The starting design was a nanobody (VHH) modelled against the strands and loops of a PASTA domain-containing protein.

Starting nanobody: QLQLVESGGGLVQAGGSMRLSCAASRNTYIDVVGWHRQAPGKQRELVAKIIFGLTDYADSVKGRFTISRDNTKNTVYLQMNSLKVEDTAVYYCAAGYPPSDDDYWGQGTQVTVSS

Target: MAKTHTAQISPARGPWVLYVVLLNAPGVPWPEYEFAPGETVPTLAERSRALNALGYVFTDGTEWRWNEVTVTPGDPTSAVRLFASIEVEEASG

Predicted starting complex, target first:
């Protein structure tokens, strides 16, 4: 059975970044792809191409799941920070 | 600038437990937080990391250490159980933006495990 990982996108200190979370592999740099600065949320096609360039594919039947966190916890007027996640697998050779 | 302050370090006997805390200077959600340690004469190494809701651990501490955060506070914890002499090190709290936790660093807290 192919090993699954979580890939996420989030806005770093500017551009959006896609990365693959490699649990149980400390010291191994997580694959990451930085999108062009100042962009809107990367499109589905842009995310797919970025993921493929890192050597991964979506797990069949999955969709990107969006989440938010409140930048200032406990403040209902706070800005939010968005991130999204999807399950991925290493691409078959 | 975000400031991080570690506390909870000290001397403990092997087999014991200790909890480290890392307080942030602002009431802000921190995307990536981690604990690192540096033993005398060794390079600093990642011990545990949280990125949003996901956690990861160095093999040497897995099952013994637990990283957590209190979402209602600006505080990250490292619960250390079954401590060994080789866990002796200065422990540093770190924070940053995905996927890295290396933009902001605390000054460190000493943990000494005696046999």
């Amino acid at each position: 059975m192919a090993k699954t990982h979580t890939a996420q996108i989030s806005p770093a200190r500017g551009p959006w970044v896609l990365y693959v979370v490699l649990l149980n592999a400390p010291g191994v740099p997580w694959p990451e792809y930085e999108f062009a600065p100042g962009e809107t949320v990367p499109t589905l096609a842009e995310r797919s191409r970025a993921l493929n360039a890192l050597g991964y594919v979506f797990t069949d039947g999955t969709e990107w799941r969006w989440n938010e966190v409140t930048v200032t916890p406990g403040d209902p007027t706070s800005a939010v920070r968005l991130f999204a996640s999807i399950e991925v697998e290493e691409a078959s050779g | 600038q975000l400031q991080l302050v570690e506390s909870g370090g000290g001397l403990v006997q092997a087999g014991g437990s200790m909890r480290l805390s890392c307080a942030a200077s602002r009431n802000t959600y921190i995307d990536v937080v981690g604990w690192h340690r540096q033993a005398p004469g060794k390079q600093r190494e990642l011990v545990a990391k949280i990125i949003f809701g996901l956690t990861d651990y160095a093999d040497s501490v897995k099952g013994r250490f637990t990283i957590s955060r209190d979402n209602t506070k600006n505080t990250v914890y490292l619960q250390m159980n079954s401590l060994k002499v080789e866990d002796t090190a200065v422990y540093y709290c770190a924070a940053g933006y995905p996927p890295s936790d290396d933009d902001y660093w605390g000054q460190g807290t000493q943990v000494t495990v005696s046999s």

All structures and outcomes here reflect computational predictions rather than laboratory measurements. Numbering runs sequentially along each chain, not by an antibody scheme, and residues belong to the nanobody unless assigned to the target.

In CDR1, Y29 lay against target V69 and V71, D31 formed a salt bridge with target R81, and N27, T28 and Y29 hydrogen-bonded to the backbone of the target's V71–P73 loop. In CDR2, K49 and I51 met target W30, F52 covered target S10 and F83, L54 touched target T6 and V21, and D56 reached target L23 and N24. CDR3 placed Y97 against target R13, and P98 and P99 against target Y19. This design was the first running best.

## Mutant 1: Y29F, I30F

Y29F and I30F in CDR1 were predicted to leave binding about the same. F29 kept the tyrosine's contacts and added target P73 and R81, while F30 found no steady partner. Elsewhere, contacts were both gained and lost. The Y29 hydroxyl appeared dispensable, but neither mutation was kept.

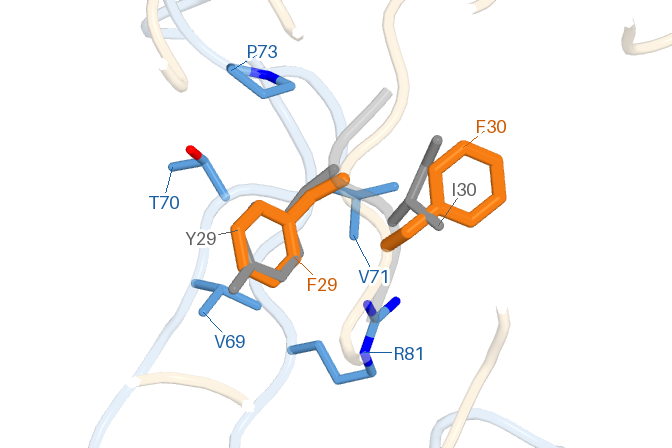
Y29F and I30F near target V69, V71 and R81, with old side chains gray, new ones orange and target residues blue. Only one of the repeated predictions is pictured each time, with dashes for its possible hydrogen bonds; only those that persist from model to model count as bonds in the text.

## Mutant 2: L54N, D56S, P99H

L54N and D56S in CDR2, with P99H in CDR3, were expected to reduce affinity sharply. No reliable pose emerged. Polar asparagine may have suited target V21 less well than leucine, but the three effects could not be separated.

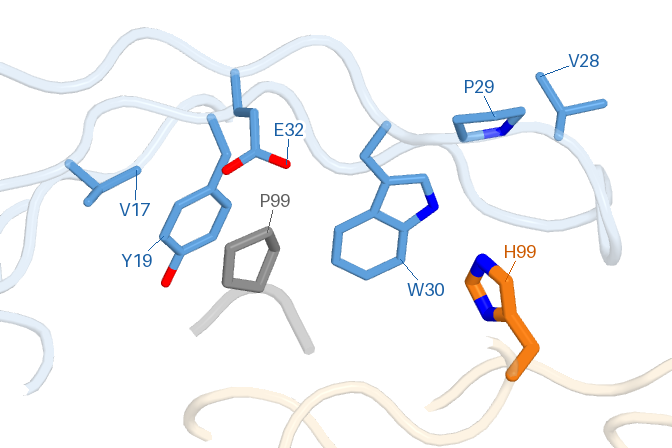
P99H laid onto the earlier pose, near target Y19, W30 and E32.

## Mutant 3: K49Y, P98W

K49Y in CDR2 and P98W in CDR3 were predicted to diminish binding. The original residues had rested on target W30 and Y19, respectively. Large rings might have crowded those sites, though the mutant's placement was too uncertain to tell.

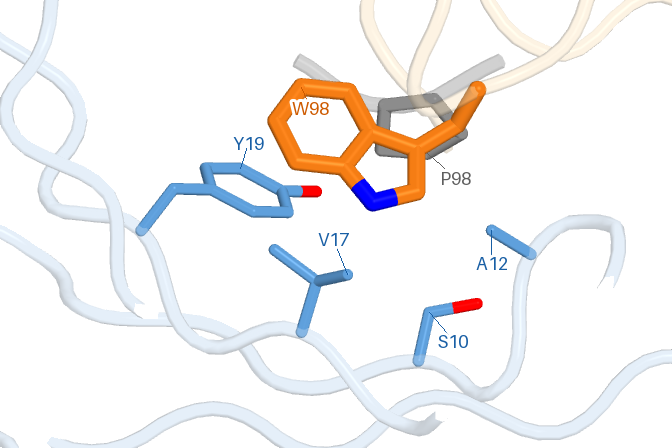
P98W beside target A12, V17 and Y19.

## Mutant 4: Y29D, L54V, T55S

Combining Y29D in CDR1 with L54V and T55S in CDR2 was expected to reduce affinity greatly. The complex could not be modelled with confidence. One plausible cost was swapping an aromatic ring for a charge beside the target's nonpolar V69 and V71.

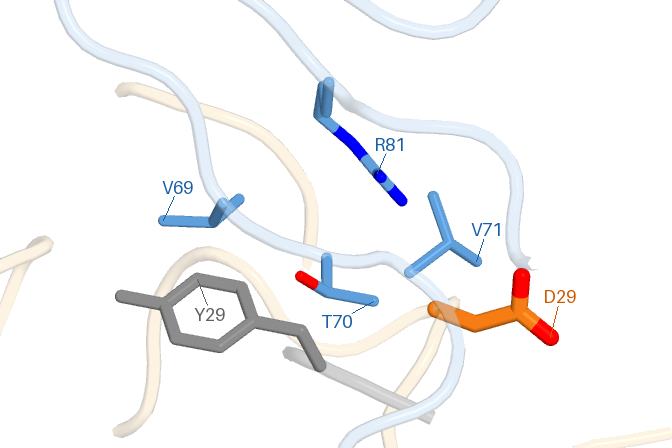
Y29D laid onto the earlier pose, near target V69 and V71.

## Mutant 5: D56G, Y97M, P98T

Diminished binding was predicted for D56G in CDR2 with Y97M and P98T in CDR3. Glycine removed a side chain that had hydrogen-bonded to the backbone of target N24. Adding glycine and losing proline may also have loosened both loops, but there was no dependable pose to inspect.

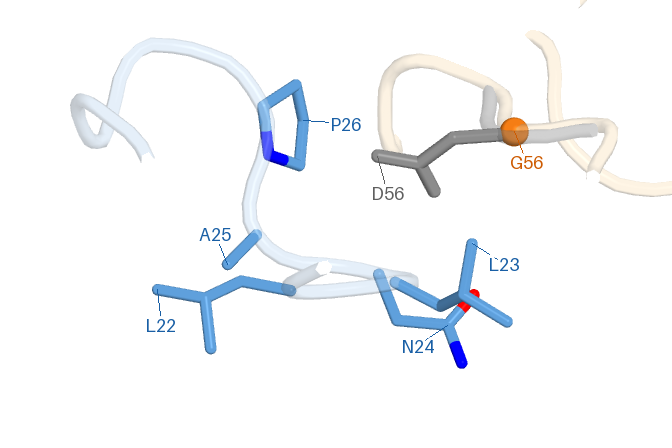
D56G laid onto the earlier pose, near target L23 and N24.

## Mutant 6: Y97W, D101T

The CDR3 pair Y97W and D101T was expected to enhance affinity. W97 lay on target A12, whereas tyrosine had met target R13. T101 reached target W30, where aspartate had made no steady contact, perhaps because an uncharged, methyl-bearing side chain better suited that ring. I51 lost target Y19, and framework K62 lost its hydrogen bond to target N24. Neither mutation could be credited alone, and both entered the running best.

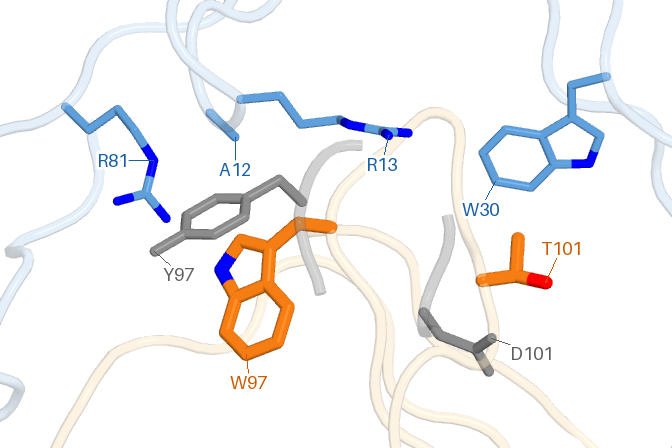
Y97W and D101T with target A12, R13 and W30.

## Mutant 7: F52Y

F52Y in CDR2 was predicted to boost binding. The ring stayed against target V69 and F83, while the added hydroxyl hydrogen-bonded to target S10. Elsewhere, D31 gained packing against target A12 and R81, and K49 replaced T101 on target W30.

Tyrosine probably suited this patch because it could serve both a polar serine and the nonpolar residues nearby. The mutation was carried forward.

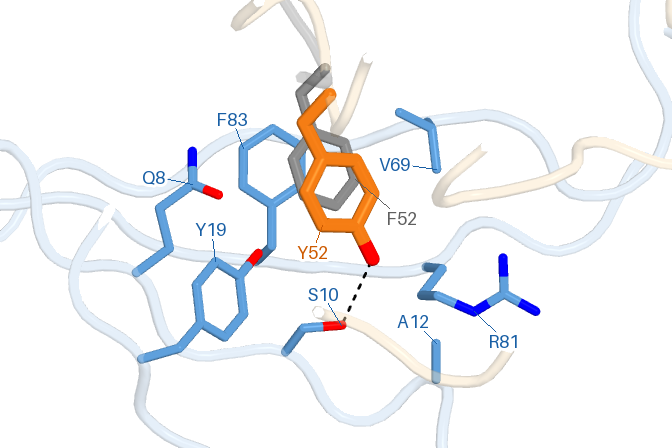
F52Y among target S10, V69 and F83.

## Mutant 8: T28F, W97E

T28F in CDR1 and W97E in CDR3 were predicted to diminish binding severely. T28 had only grazed target V71 and P73, while W97 had contacted target A12 and R13. Without a trustworthy new pose, the contacts could not explain the loss.

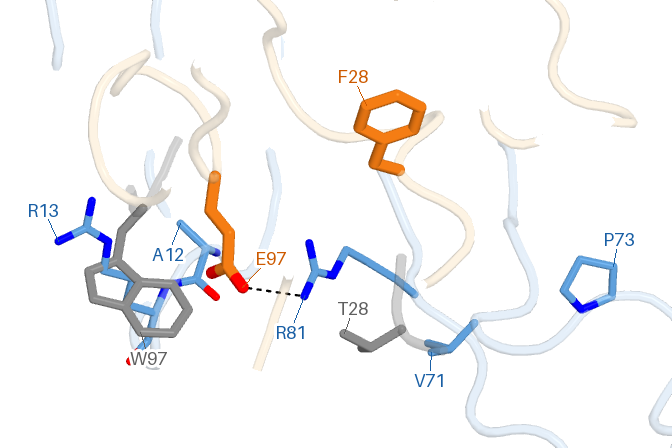
W97E and T28F with target A12, R13, V71 and P73.

## Mutant 9: I51V, G53T, D56Y

Together, I51V, G53T and D56Y in CDR2 were expected to enhance affinity. Y56 traded aspartate's hydrogen bond for packing across target L23 and N24, a loop surface that its broad ring may have covered better. V51 kept target W30 but lost target Y19, and T53 had no steady partner.

Farther away, P99 gained target R13 and V17, and T101 regained target W30, although K49, K62 and P98 each gave up an interaction. All three mutations joined the running best, their separate shares unresolved.

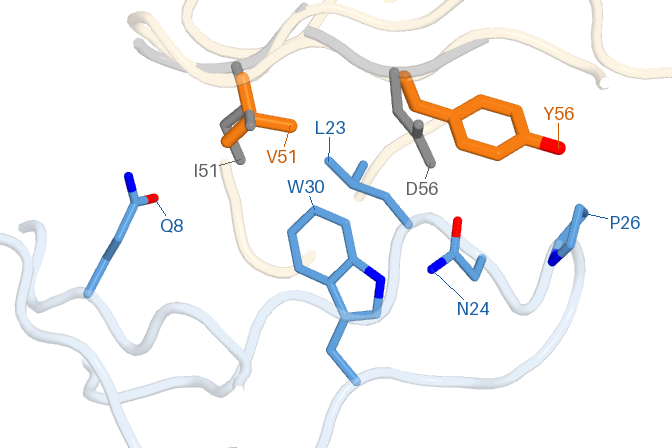
D56Y and I51V near target L23, N24 and W30, with the old binder laid onto the new pose.

## Mutant 10: Y52F, Y56D, W97D

The reversions Y52F and Y56D, plus W97D in CDR3, were expected to reduce affinity substantially. F52 lost the hydrogen bond to target S10 and held only target F83. D56 retained only target L23, and D97 left target A12 to brush target R13. Thinner packing at several sites probably added up.

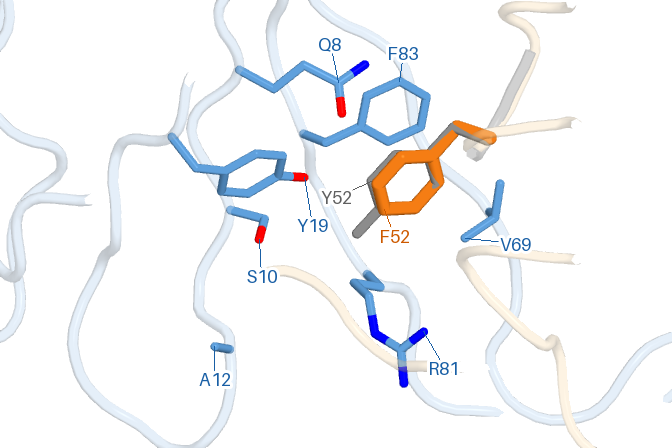
Y52F near target Q8, S10, V69 and F83.

## Mutant 11: D31V, W97T, P99V

D31V in CDR1, with W97T and P99V in CDR3, was predicted to diminish binding. V31 could not form the salt bridge to target R81, and T97 made no lasting contact. V99 kept target E32 but lost target R13, V17 and Y19. Either the missing charge pair or the reduced packing could have contributed.

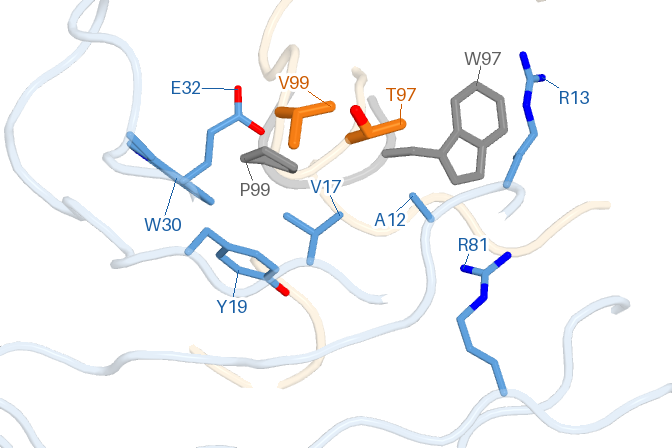
P99V and W97T near target A12, R13, Y19 and E32.

## Mutant 12: T28I, Y56D, W97Y

Greatly reduced affinity was expected from T28I, Y56D and W97Y, one in each CDR. The pose shifted. D56 recovered its hydrogen bond to target N24 and Y97 met target A12 and R13, but I28 had no stable contact, and N27 and Y29 lost their hydrogen bonds to target P73 and V71. The gains apparently could not offset the loosening of CDR1.

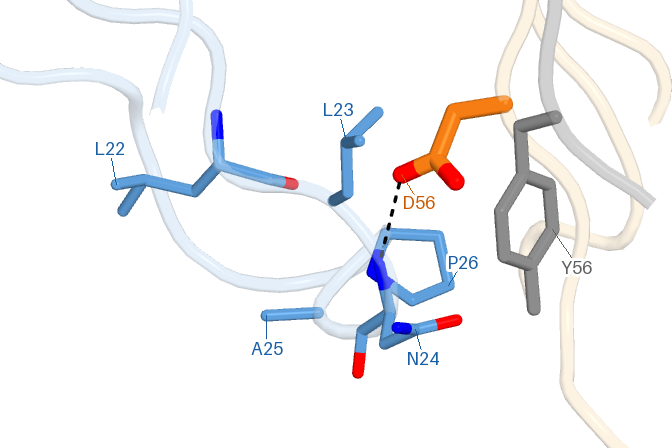
Y56D beside target L23, N24 and P26.

## Mutant 13: Y52F, W97Y

Pairing Y52F with W97Y was predicted to diminish binding. F52 kept target Q8 and F83 but lost target V69 and the hydrogen bond to target S10, while Y97 only skimmed target R13 and R81. Although two positions changed, the result agreed with mutant 7 on the value of the Y52 hydroxyl.

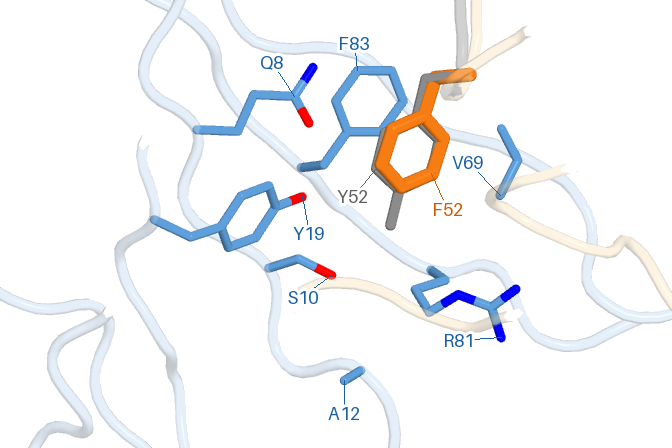
Y52F with target Q8, S10, V69 and F83.

## Mutant 14: T28M, L54Y, P99W

T28M, L54Y and P99W enlarged a side chain in each CDR and were expected to reduce affinity markedly. No convincing pose was found. L54 had fitted against target T6 and V21, and P99 against the patch around target Y19, so these sites may have accommodated extra bulk poorly.

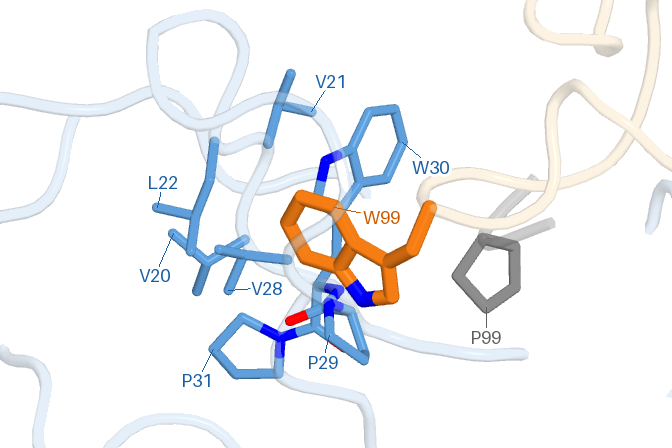
P99W laid onto the earlier pose, near target V21, P29 and W30.

## Mutant 15: W97E

On its own, W97E was predicted to leave binding essentially unchanged, and it was not kept. Packing on target A12 gave way to light contact with target A12 and R13, while T28 gained a hydrogen bond to the backbone of target V71. Tryptophan therefore seemed inessential here, which suggested that mutant 8 had suffered from T28F or from the combination, albeit in an earlier background.

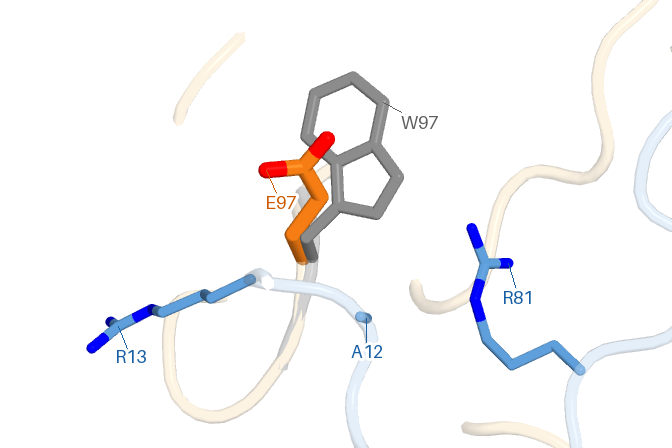
W97E near target A12, R13 and R81.

## Mutant 16: D31L, P99W

D31L and P99W were predicted to diminish binding steeply. L31 gave up the salt bridge to target R81 and scarcely reached target Y19. W99 still met target V17, Y19 and E32 but lost target R13, and T101 left target W30. The lost charge pair was a plausible cost, as was replacing a proline that may have shaped CDR3.

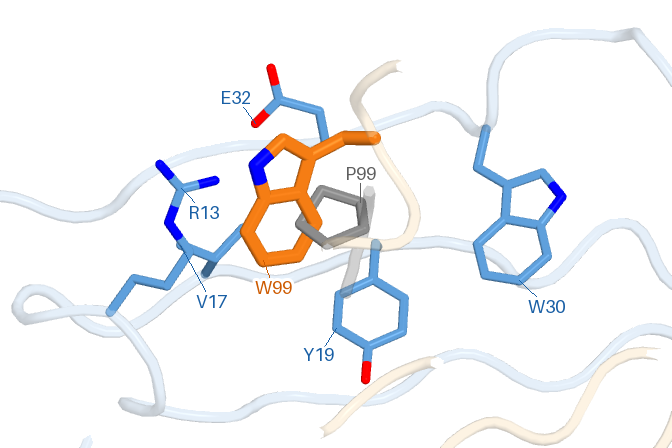
P99W among target R13, V17, Y19 and E32.

## Mutant 17: Y29W, D31S, Y52L

A large reduction in affinity was expected for Y29W, D31S and Y52L. W29 still lay on target V69 and V71, but both its backbone hydrogen bond and the N27 bond to target P73 disappeared. S31 lost target R81, and L52 held only target F83. The remaining packing apparently could not replace these polar links.

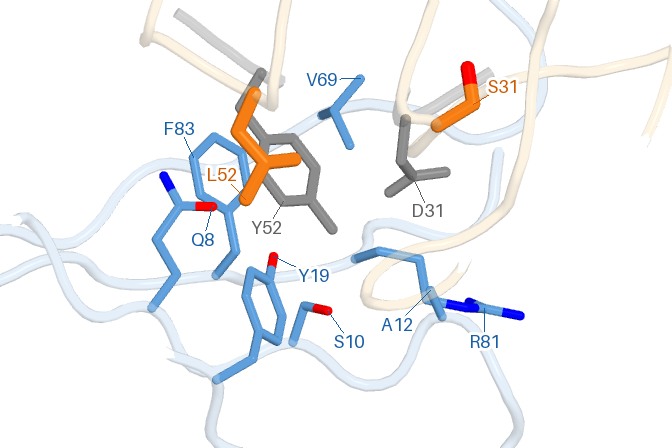
Y52L and D31S near target S10, R81 and F83.

## Mutant 18: D31E, T55S

D31E in CDR1 and T55S in CDR2 were predicted to diminish binding. The longer E31 hydrogen-bonded to target S10 and Y19 instead of pairing with target R81, and the CDR3 prolines lost target A12, R13 and V17. S55, like threonine, only brushed target L23. This suggested that length mattered at position 31 as well as charge, although D31E was not tested alone.

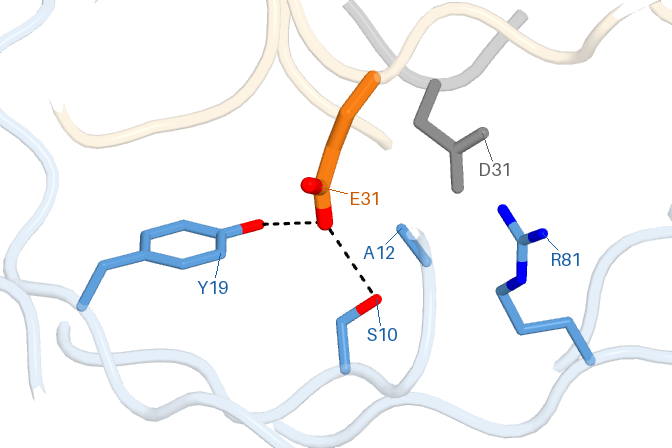
D31E with target S10, Y19 and R81.

## The overall best and what the target favored

Mutant 9 was the overall best, carrying I51V, F52Y, G53T, D56Y, Y97W and D101T. Together these were predicted to boost binding greatly over the starting design, with a confidently modelled interface.

Final nanobody: QLQLVESGGGLVQAGGSMRLSCAASRNTYIDVVGWHRQAPGKQRELVAKIVYTLTYYADSVKGRFTISRDNTKNTVYLQMNSLKVEDTAVYYCAAGWPPSTDDYWGQGTQVTVSS

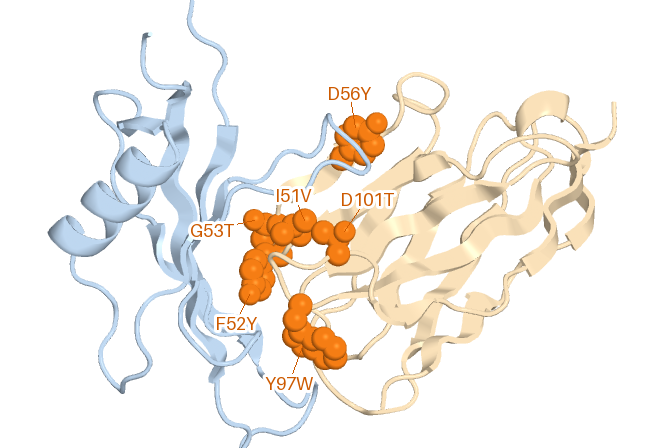
The final complex, with the target pale blue, the binder pale orange and side chains that differ from the start as orange spheres.

In CDR1, the predictions favored tyrosine or phenylalanine at 29 against target V69 and V71, intact hydrogen bonds to the target's V71–P73 backbone, and a short acidic residue at 31 facing target R81. In CDR2, the clearest preference was tyrosine at 52, with its ring on target V69 and F83 and its hydroxyl on target S10. Combined mutations also supported leucine at 54 beside target V21 and tyrosine at 56 over target L23 and N24.

In CDR3, the favored designs kept prolines at 98 and 99 against target Y19, while the small, uncharged T101 joined CDR2's V51 on target W30. Position 97 accepted either tryptophan or glutamate. The predictions argued against replacing D31, removing the Y52 hydroxyl, putting a negative charge at 29, or adding bulk at 28, 54, 98 or 99, though most of these cautions rested on mutants with several changes at once.